Side-chain changes in an antibody Fv modelled against an antirestriction protein

The surface covered by this antibody Fv was a largely helical face of an antirestriction protein from Enterobacterales, together with neighbouring loops and the end of the chain. Binding was never measured, and all structures and outcomes described here were computational predictions.

Target sequence: MNHTTTPVTASPVPDRQRLNFWPKHFGKIPQWMLLEPRAFAWMDRLCEAYRGEYWNYYALSNGGAFIAPDSEDKWAVFNKLNGNSAEMSSETAGISVCLLNWSHHACRTGSSAMSEHYYRLREFALSHPESSAIMHIID

Starting design: VH: EVQLQQSGAELARPGASVKLSCKASGYISPWRRIQWVKQRPGQGLEWIGAIDPDSGTTRYIQNFKGKATLTADKSSSTAYMQLSSLASEDSAVYYCARAFMGLIGGGFAYWGQGTSVTVSS VL: DIVMTQSPASLSMAIGEKVTIRCITSTDIKDDINWYQQKPGEPPKLLISEGPFLYPGVPSRFSSSGYGTDFVFTIENMLSEDVADYYCLQAFVAPMTFGGGTKLEIK

Computed backbone of the complex, before any changes:
């Protein structure tokens, strides 16, 4: 914990800026162009009800970033690797997907920049209203 | 950078217990998931289980439920594995391992040197 | 549990030859194949994590391909330093499981 607690906030990325999102936030990470399709694959892996959605992009005030489905739906999510399940909002499902995806990509590439994205998103997740669901799924 | 230093070789009798340790040194913040792997002499690798020190959550392959008990001490960055009711098939080298930056995945970038356990009458 | 059937169990190759090792999984694991090298008296060393891309510092003569249930690990132009045991690992579904291993020797 730092001495002063400044809440991490998420800001939606406008549609006009979507093309620049991935290179801006992830462009120094090896194989960063795979991050988006793999996020979709993670969502499909975690949620039987997922059938493809439009995804919103978010920038974090601490320099992190994530994406989440554009839906009002609640999602039943199950992680086969740890056997944990939770029901969560689309934003929370997106955070969980990105934490898993960032983690696996960092392990795959040995990229410090990717691991920084993981821990910045984790900082946001720990203060999120649905943090216990997120932490349960990614455990 | 990150080093995983395991405790020394164990010689034990059948029915005894041993407790193996795996201490992380170097930069390890945050202290995260440790995997354990068994390798019998001349044989392949077998995943035993894992512990996440933050949550205390443990996972085991079925064969090791009741055989192995995983614990961790966050303050000393040390993970432990206790093997109980030792039998000859427990004679093996036991490794601890972790992923890059303590992240989740099947890519274990850091391994301890291994601890040899020998069970003999 | 996912069964990882690794073949061959042993292989003798001459320097400069192409080495091919297969790993077949009992269930679809997508691209979550991991490859390790282990020399005698040493712990395993990570070569490839989750798909075809090499972990940093791994020579380019190593590669992996496959998706789903059928995976191939390749060494182009074998060198004497490549003599080791090789293992595949899946971490797609708990519990994690290794293949049976392949012992690679110089002919």

Numbering runs sequentially along each chain. Binder residues are marked VH or VL, and unmarked residues belong to the target. Each round modified the template, the best design up to that point, and was judged against it.

At the start, CDR-H3 lay against S103, S115, Y118 and Y119, while VH R33 and VH R59 formed salt bridges with the terminal D139. VL D31 paired with R38, VL E50 paired with R108, and CDR-L3 reached R45, K80 and L81.

In round 1, VL F53Y/P56E/F92K gave a predicted loss. VL Y53 kept the phenylalanine's contacts with Q31, L34 and R108, but VL E56 only grazed T109 and G110, where the proline had rested. VL K92 gave up both packing and a backbone hydrogen bond with R45, plausibly because a lysine is unwelcome beside an arginine. Either change could have been responsible.

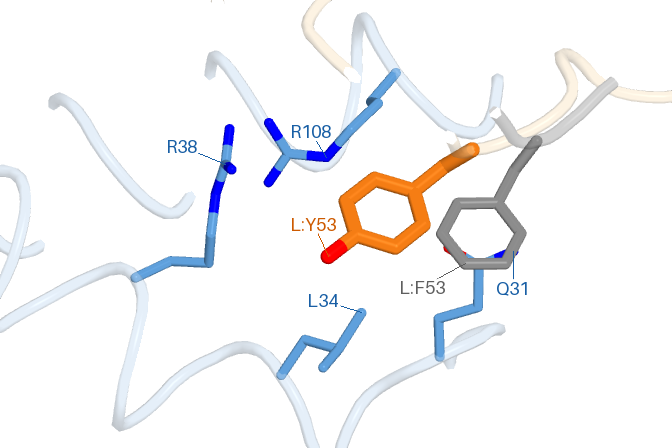
VL F53Y beside Q31, L34, R38 and R108, with the old side chain in gray, the new one in orange and target residues in blue. Each close-up shows one of several predicted models, with close polar atoms joined by dashes; a bond that most other predictions lack is treated as absent in the text.

Round 2 introduced VH R33D/I104L, and the modelled interaction became weaker. VH R33 had held D139 by a salt bridge and a hydrogen bond, whereas the aspartate made no lasting contact. VH L104 exchanged a backbone hydrogen bond to S103 for packing against L81 and N82. Reversing the charge opposite an acidic residue seemed the likelier cause.

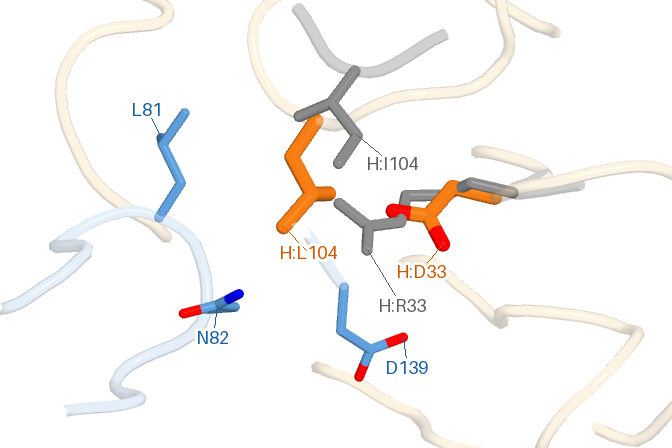
VH I104L and VH R33D near L81, N82 and D139, with the old binder superimposed on the new pose.

VH D54L/I104V, in round 3, left the prediction essentially unchanged. VH position 54 only brushed R122 with either side chain, and VH V104 retained the backbone hydrogen bond to S103, which does not require isoleucine's extra carbon. The starting design remained the template.

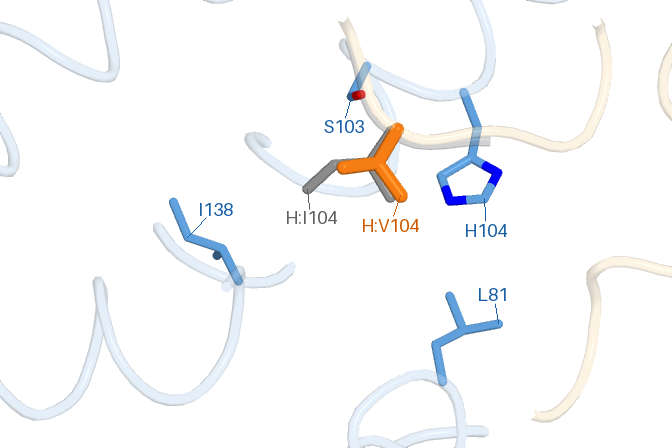
VH I104V among L81, S103, H104 and I138.

Round 4, VL D31E/F92Y/A94Y, came out ahead in the prediction and became the template. The longer VL E31 preserved the salt bridge to R38, and VL Y94 offered L81 an aromatic ring in place of a methyl group. VL Y92 left R45 and only skimmed K80 and L81. Elsewhere, VL S49 gained a hydrogen bond to the C107 backbone and VL E50 packed against R108, although VH R59 lost its salt bridge. Closer seating of VL may have explained the gain, but no single edit could be credited.

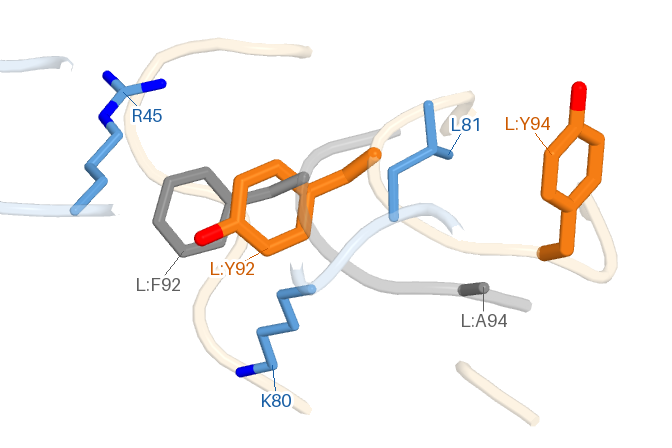
VL F92Y and VL A94Y with R45, K80 and L81.

With VH G102N/VL E50P, round 5 produced a large predicted loss, and the Fv could no longer be placed reliably. VH G102 had made little contact with Y119, but VL E50 had hydrogen-bonded to H104 and paired with R108. Proline can supply neither side-chain interaction, which suggested a cause without excluding the asparagine.

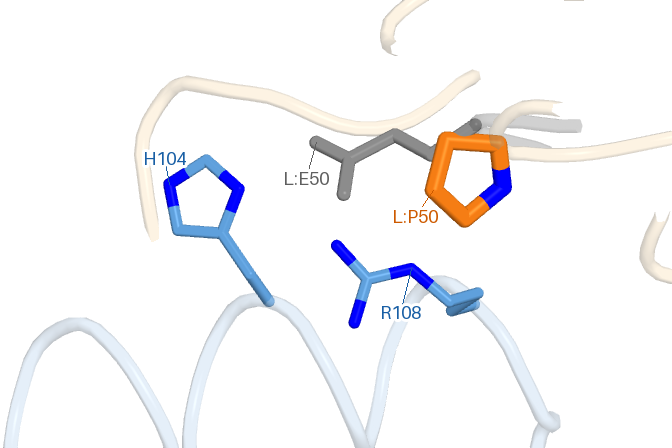
VL E50P near H104 and R108, with the variant overlaid on the earlier design's pose.

VL S49Y/P56D fell far behind in the prediction in round 6, again without a dependable pose. The small framework residue VL S49 had bonded to the C107 backbone, where a tyrosine may have been too bulky. As in round 1, an acid also replaced the proline lying against T109 and G110.

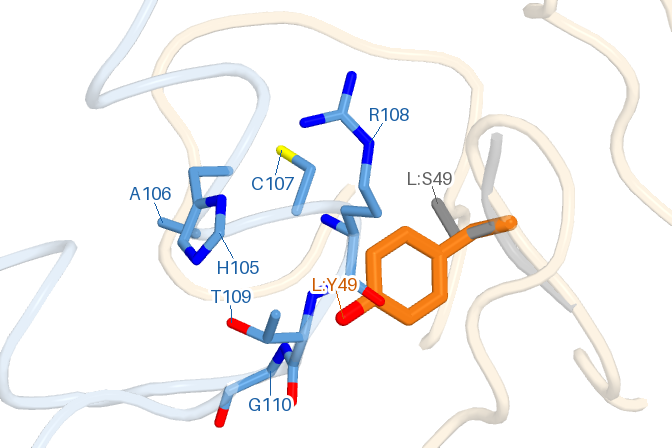
VL S49Y beside the stretch from H105 to G110, with the variant placed on the earlier design's pose.

Round 7 tested VL F53Y/Y55F, with no appreciable predicted change. VL Y53 stayed on Q31, left L34 and reached R108 and R38, hydrogen-bonding to the latter. VL F55 covered G110 as the tyrosine had, suggesting that the ring mattered more there than the hydroxyl. Neither edit was retained.

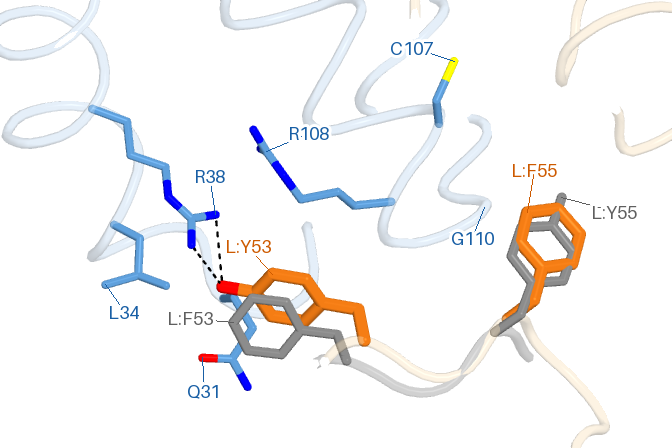
VL F53Y and VL Y55F with Q31, L34, R38, C107, R108 and G110.

In round 8, VH I104H/VL Y94V made the modelled interaction much weaker. The histidine kept the backbone bond to S103, added hydrogen bonds to S103 and the I138 backbone, and packed against H104 and Y118. VL V94 still touched L81, but VL V93 no longer did, and VL S49 lost its bond to C107. The contacts did not readily explain so large a loss, though burying a polar ring or shrinking VL Y94 may have been costly.

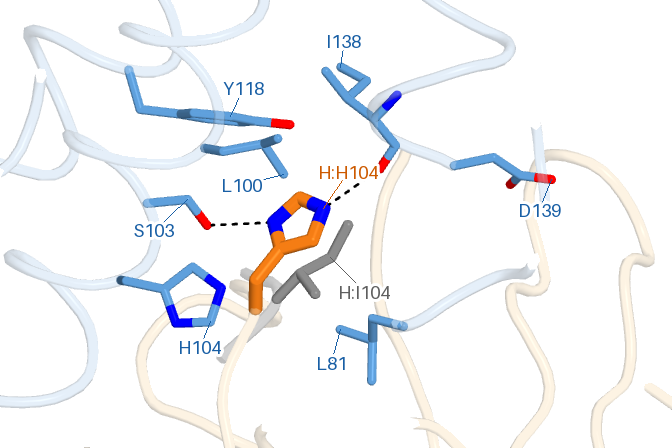
VH I104H surrounded by L81, L100, S103, H104, Y118, I138 and D139.

A large predicted loss followed VH I104V/G106L in round 9. The valine again kept the backbone bond to S103, and its tolerance in round 3 pointed suspicion at the leucine. VH G106 had lightly touched H104 and C107, whereas VH L106 merely grazed H104, and the bond from VL S49 to C107 disappeared. The loop may have needed glycine's small size or flexibility.

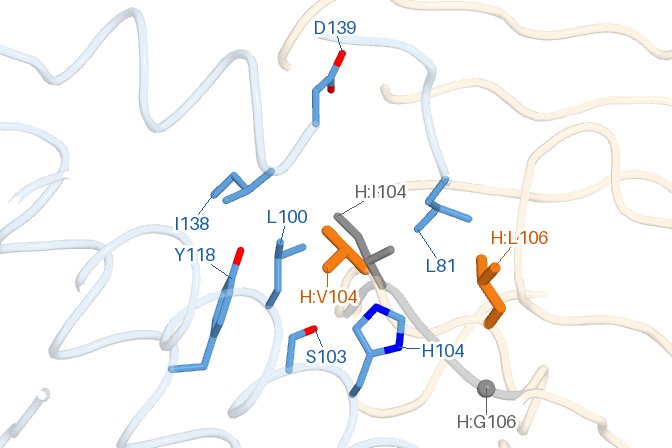
VH I104V and VH G106L with L81, L100, S103, H104, Y118, I138 and D139.

Round 10, VH I104L/VL E31D, finished about level in the prediction and was not adopted. VH L104 kept the bond to S103 and added packing on L81, while the shorter VL D31 scarcely reached R38. VH R59 regained its salt bridge to D139, perhaps in compensation. This tolerance of leucine strengthened the case against VH R33D in round 2.

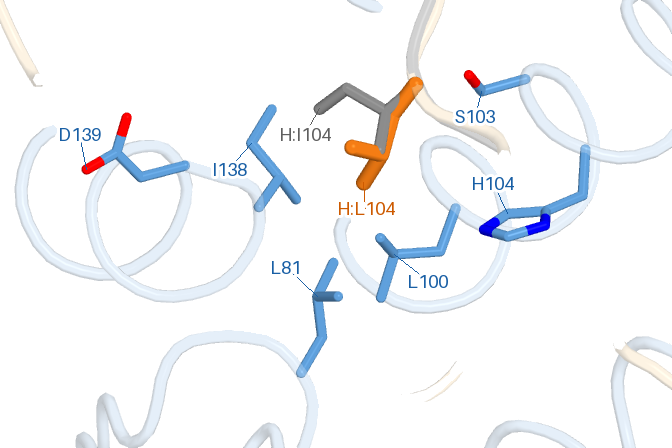
VH I104L near L81, L100, S103, H104, I138 and D139.

For VH G105K/VL Y92F/Y94H in round 11, the modelled interaction weakened sharply and no trustworthy pose emerged. VH G105 had lain in light contact with H104 and C107, possibly leaving no room for a long, charged lysine. VL position 92 had already accommodated phenylalanine in the starting design, but histidine at VL position 94 gave L81 a more polar partner and could also have contributed.

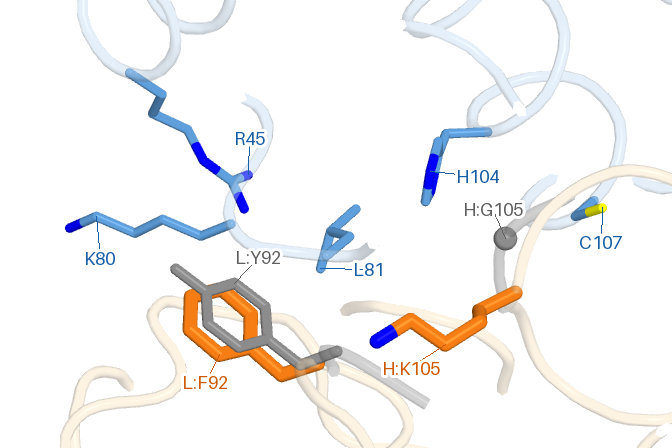
VH G105K and VL Y92F with R45, K80, L81, H104 and C107.

VH R32K/VL S49D came out behind in the prediction in round 12. VH K32 made no persistent contact, removing the close approach of like charges between VH R32 and R122. VL D49 packed against C107 and R108 but lost the serine's hydrogen bond. Aspartate normally cannot donate such a bond, which may have outweighed any attraction to R108.

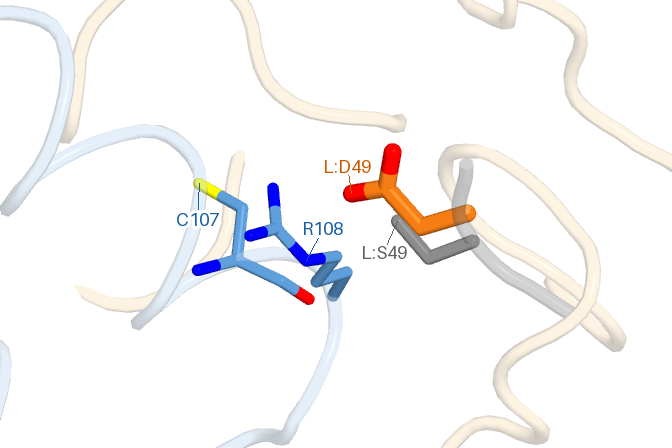
VL S49D beside C107 and R108.

Round 13 brought VH R32F/I104P and a predicted gain, making this the template. VH F32 had no stable target contact but removed the positive charge near R122. VH P104 traded the bond to S103 for packing on L81 and D139, and VH M101 lost its backbone bond to Y119 while settling against S103, A106 and C107. Since the lysine in round 12 had also moved clear of R122 without a net benefit, reshaping of CDR-H3 by proline was an attractive but unproven explanation.

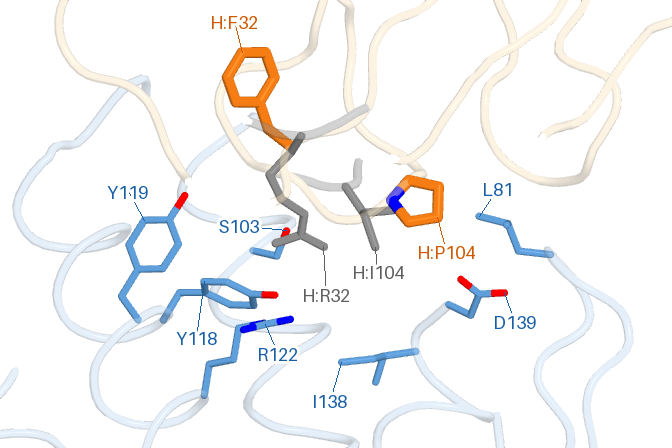
VH I104P and VH R32F with L81, S103, Y118, Y119, R122, I138 and D139.

In round 14, VH G102P/VL F53Y strengthened the modelled interaction, and both edits were kept. VH P102 packed against Y118 and Y119, where the glycine had made no steady contact, while VH M101 left Y119. VL Y53 preserved the contacts with Q31, L34 and R108, and VL E50 gained a backbone hydrogen bond to R108. The tyrosine had been part of a neutral pair in round 7, so the proline was the likelier contributor, perhaps by stiffening the loop against the two aromatic rings.

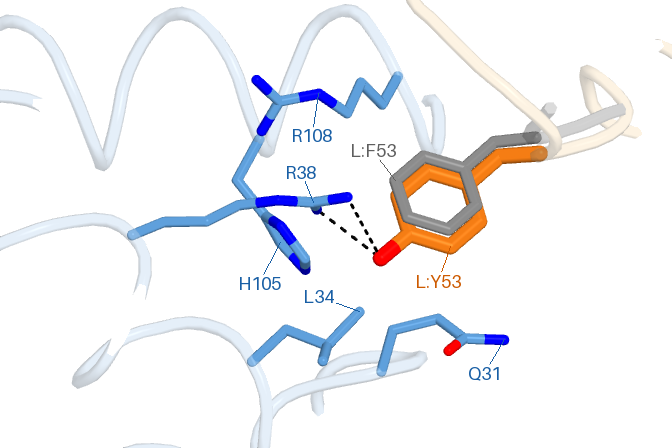
VL F53Y with Q31, L34, R38, H105 and R108.

This design was the best overall, carrying VH R32F/G102P/I104P and VL D31E/F53Y/F92Y/A94Y. It came out far ahead of the start in the prediction, with a confidently modelled interface.

Final design: VH: EVQLQQSGAELARPGASVKLSCKASGYISPWFRIQWVKQRPGQGLEWIGAIDPDSGTTRYIQNFKGKATLTADKSSSTAYMQLSSLASEDSAVYYCARAFMPLPGGGFAYWGQGTSVTVSS VL: DIVMTQSPASLSMAIGEKVTIRCITSTDIKEDINWYQQKPGEPPKLLISEGPYLYPGVPSRFSSSGYGTDFVFTIENMLSEDVADYYCLQAYVYPMTFGGGTKLEIK

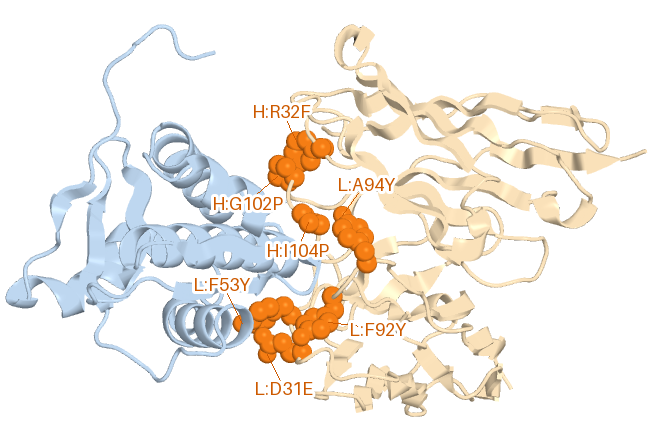
The final complex, with the target in pale blue, the binder in pale orange and side chains differing from the start as orange spheres.

Taken together, the predictions favored a nonpolar CDR-H3, with VH F100, VH M101 and VH L103 covering the surface from L100 to Y118, and prolines at VH positions 102 and 104 meeting Y118, Y119 and L81. Complementary charges surrounded this core: VH R33 opposite D139, and VL E31, VL D32 and VL E50 opposite R38, R45 and R108, respectively. The favored design also placed aromatic rings at VL positions 53, 55, 92 and 94, a small hydrogen-bond donor at VL position 49 and proline at VL position 56. Although edits were always tested in combination, the predictions argued against reversing the charge of VH R33, removing the carboxylate of VL E50, putting acids at VL positions 49 or 56 or lysine near R45, and adding bulk at VL S49, VH G105 or VH G106.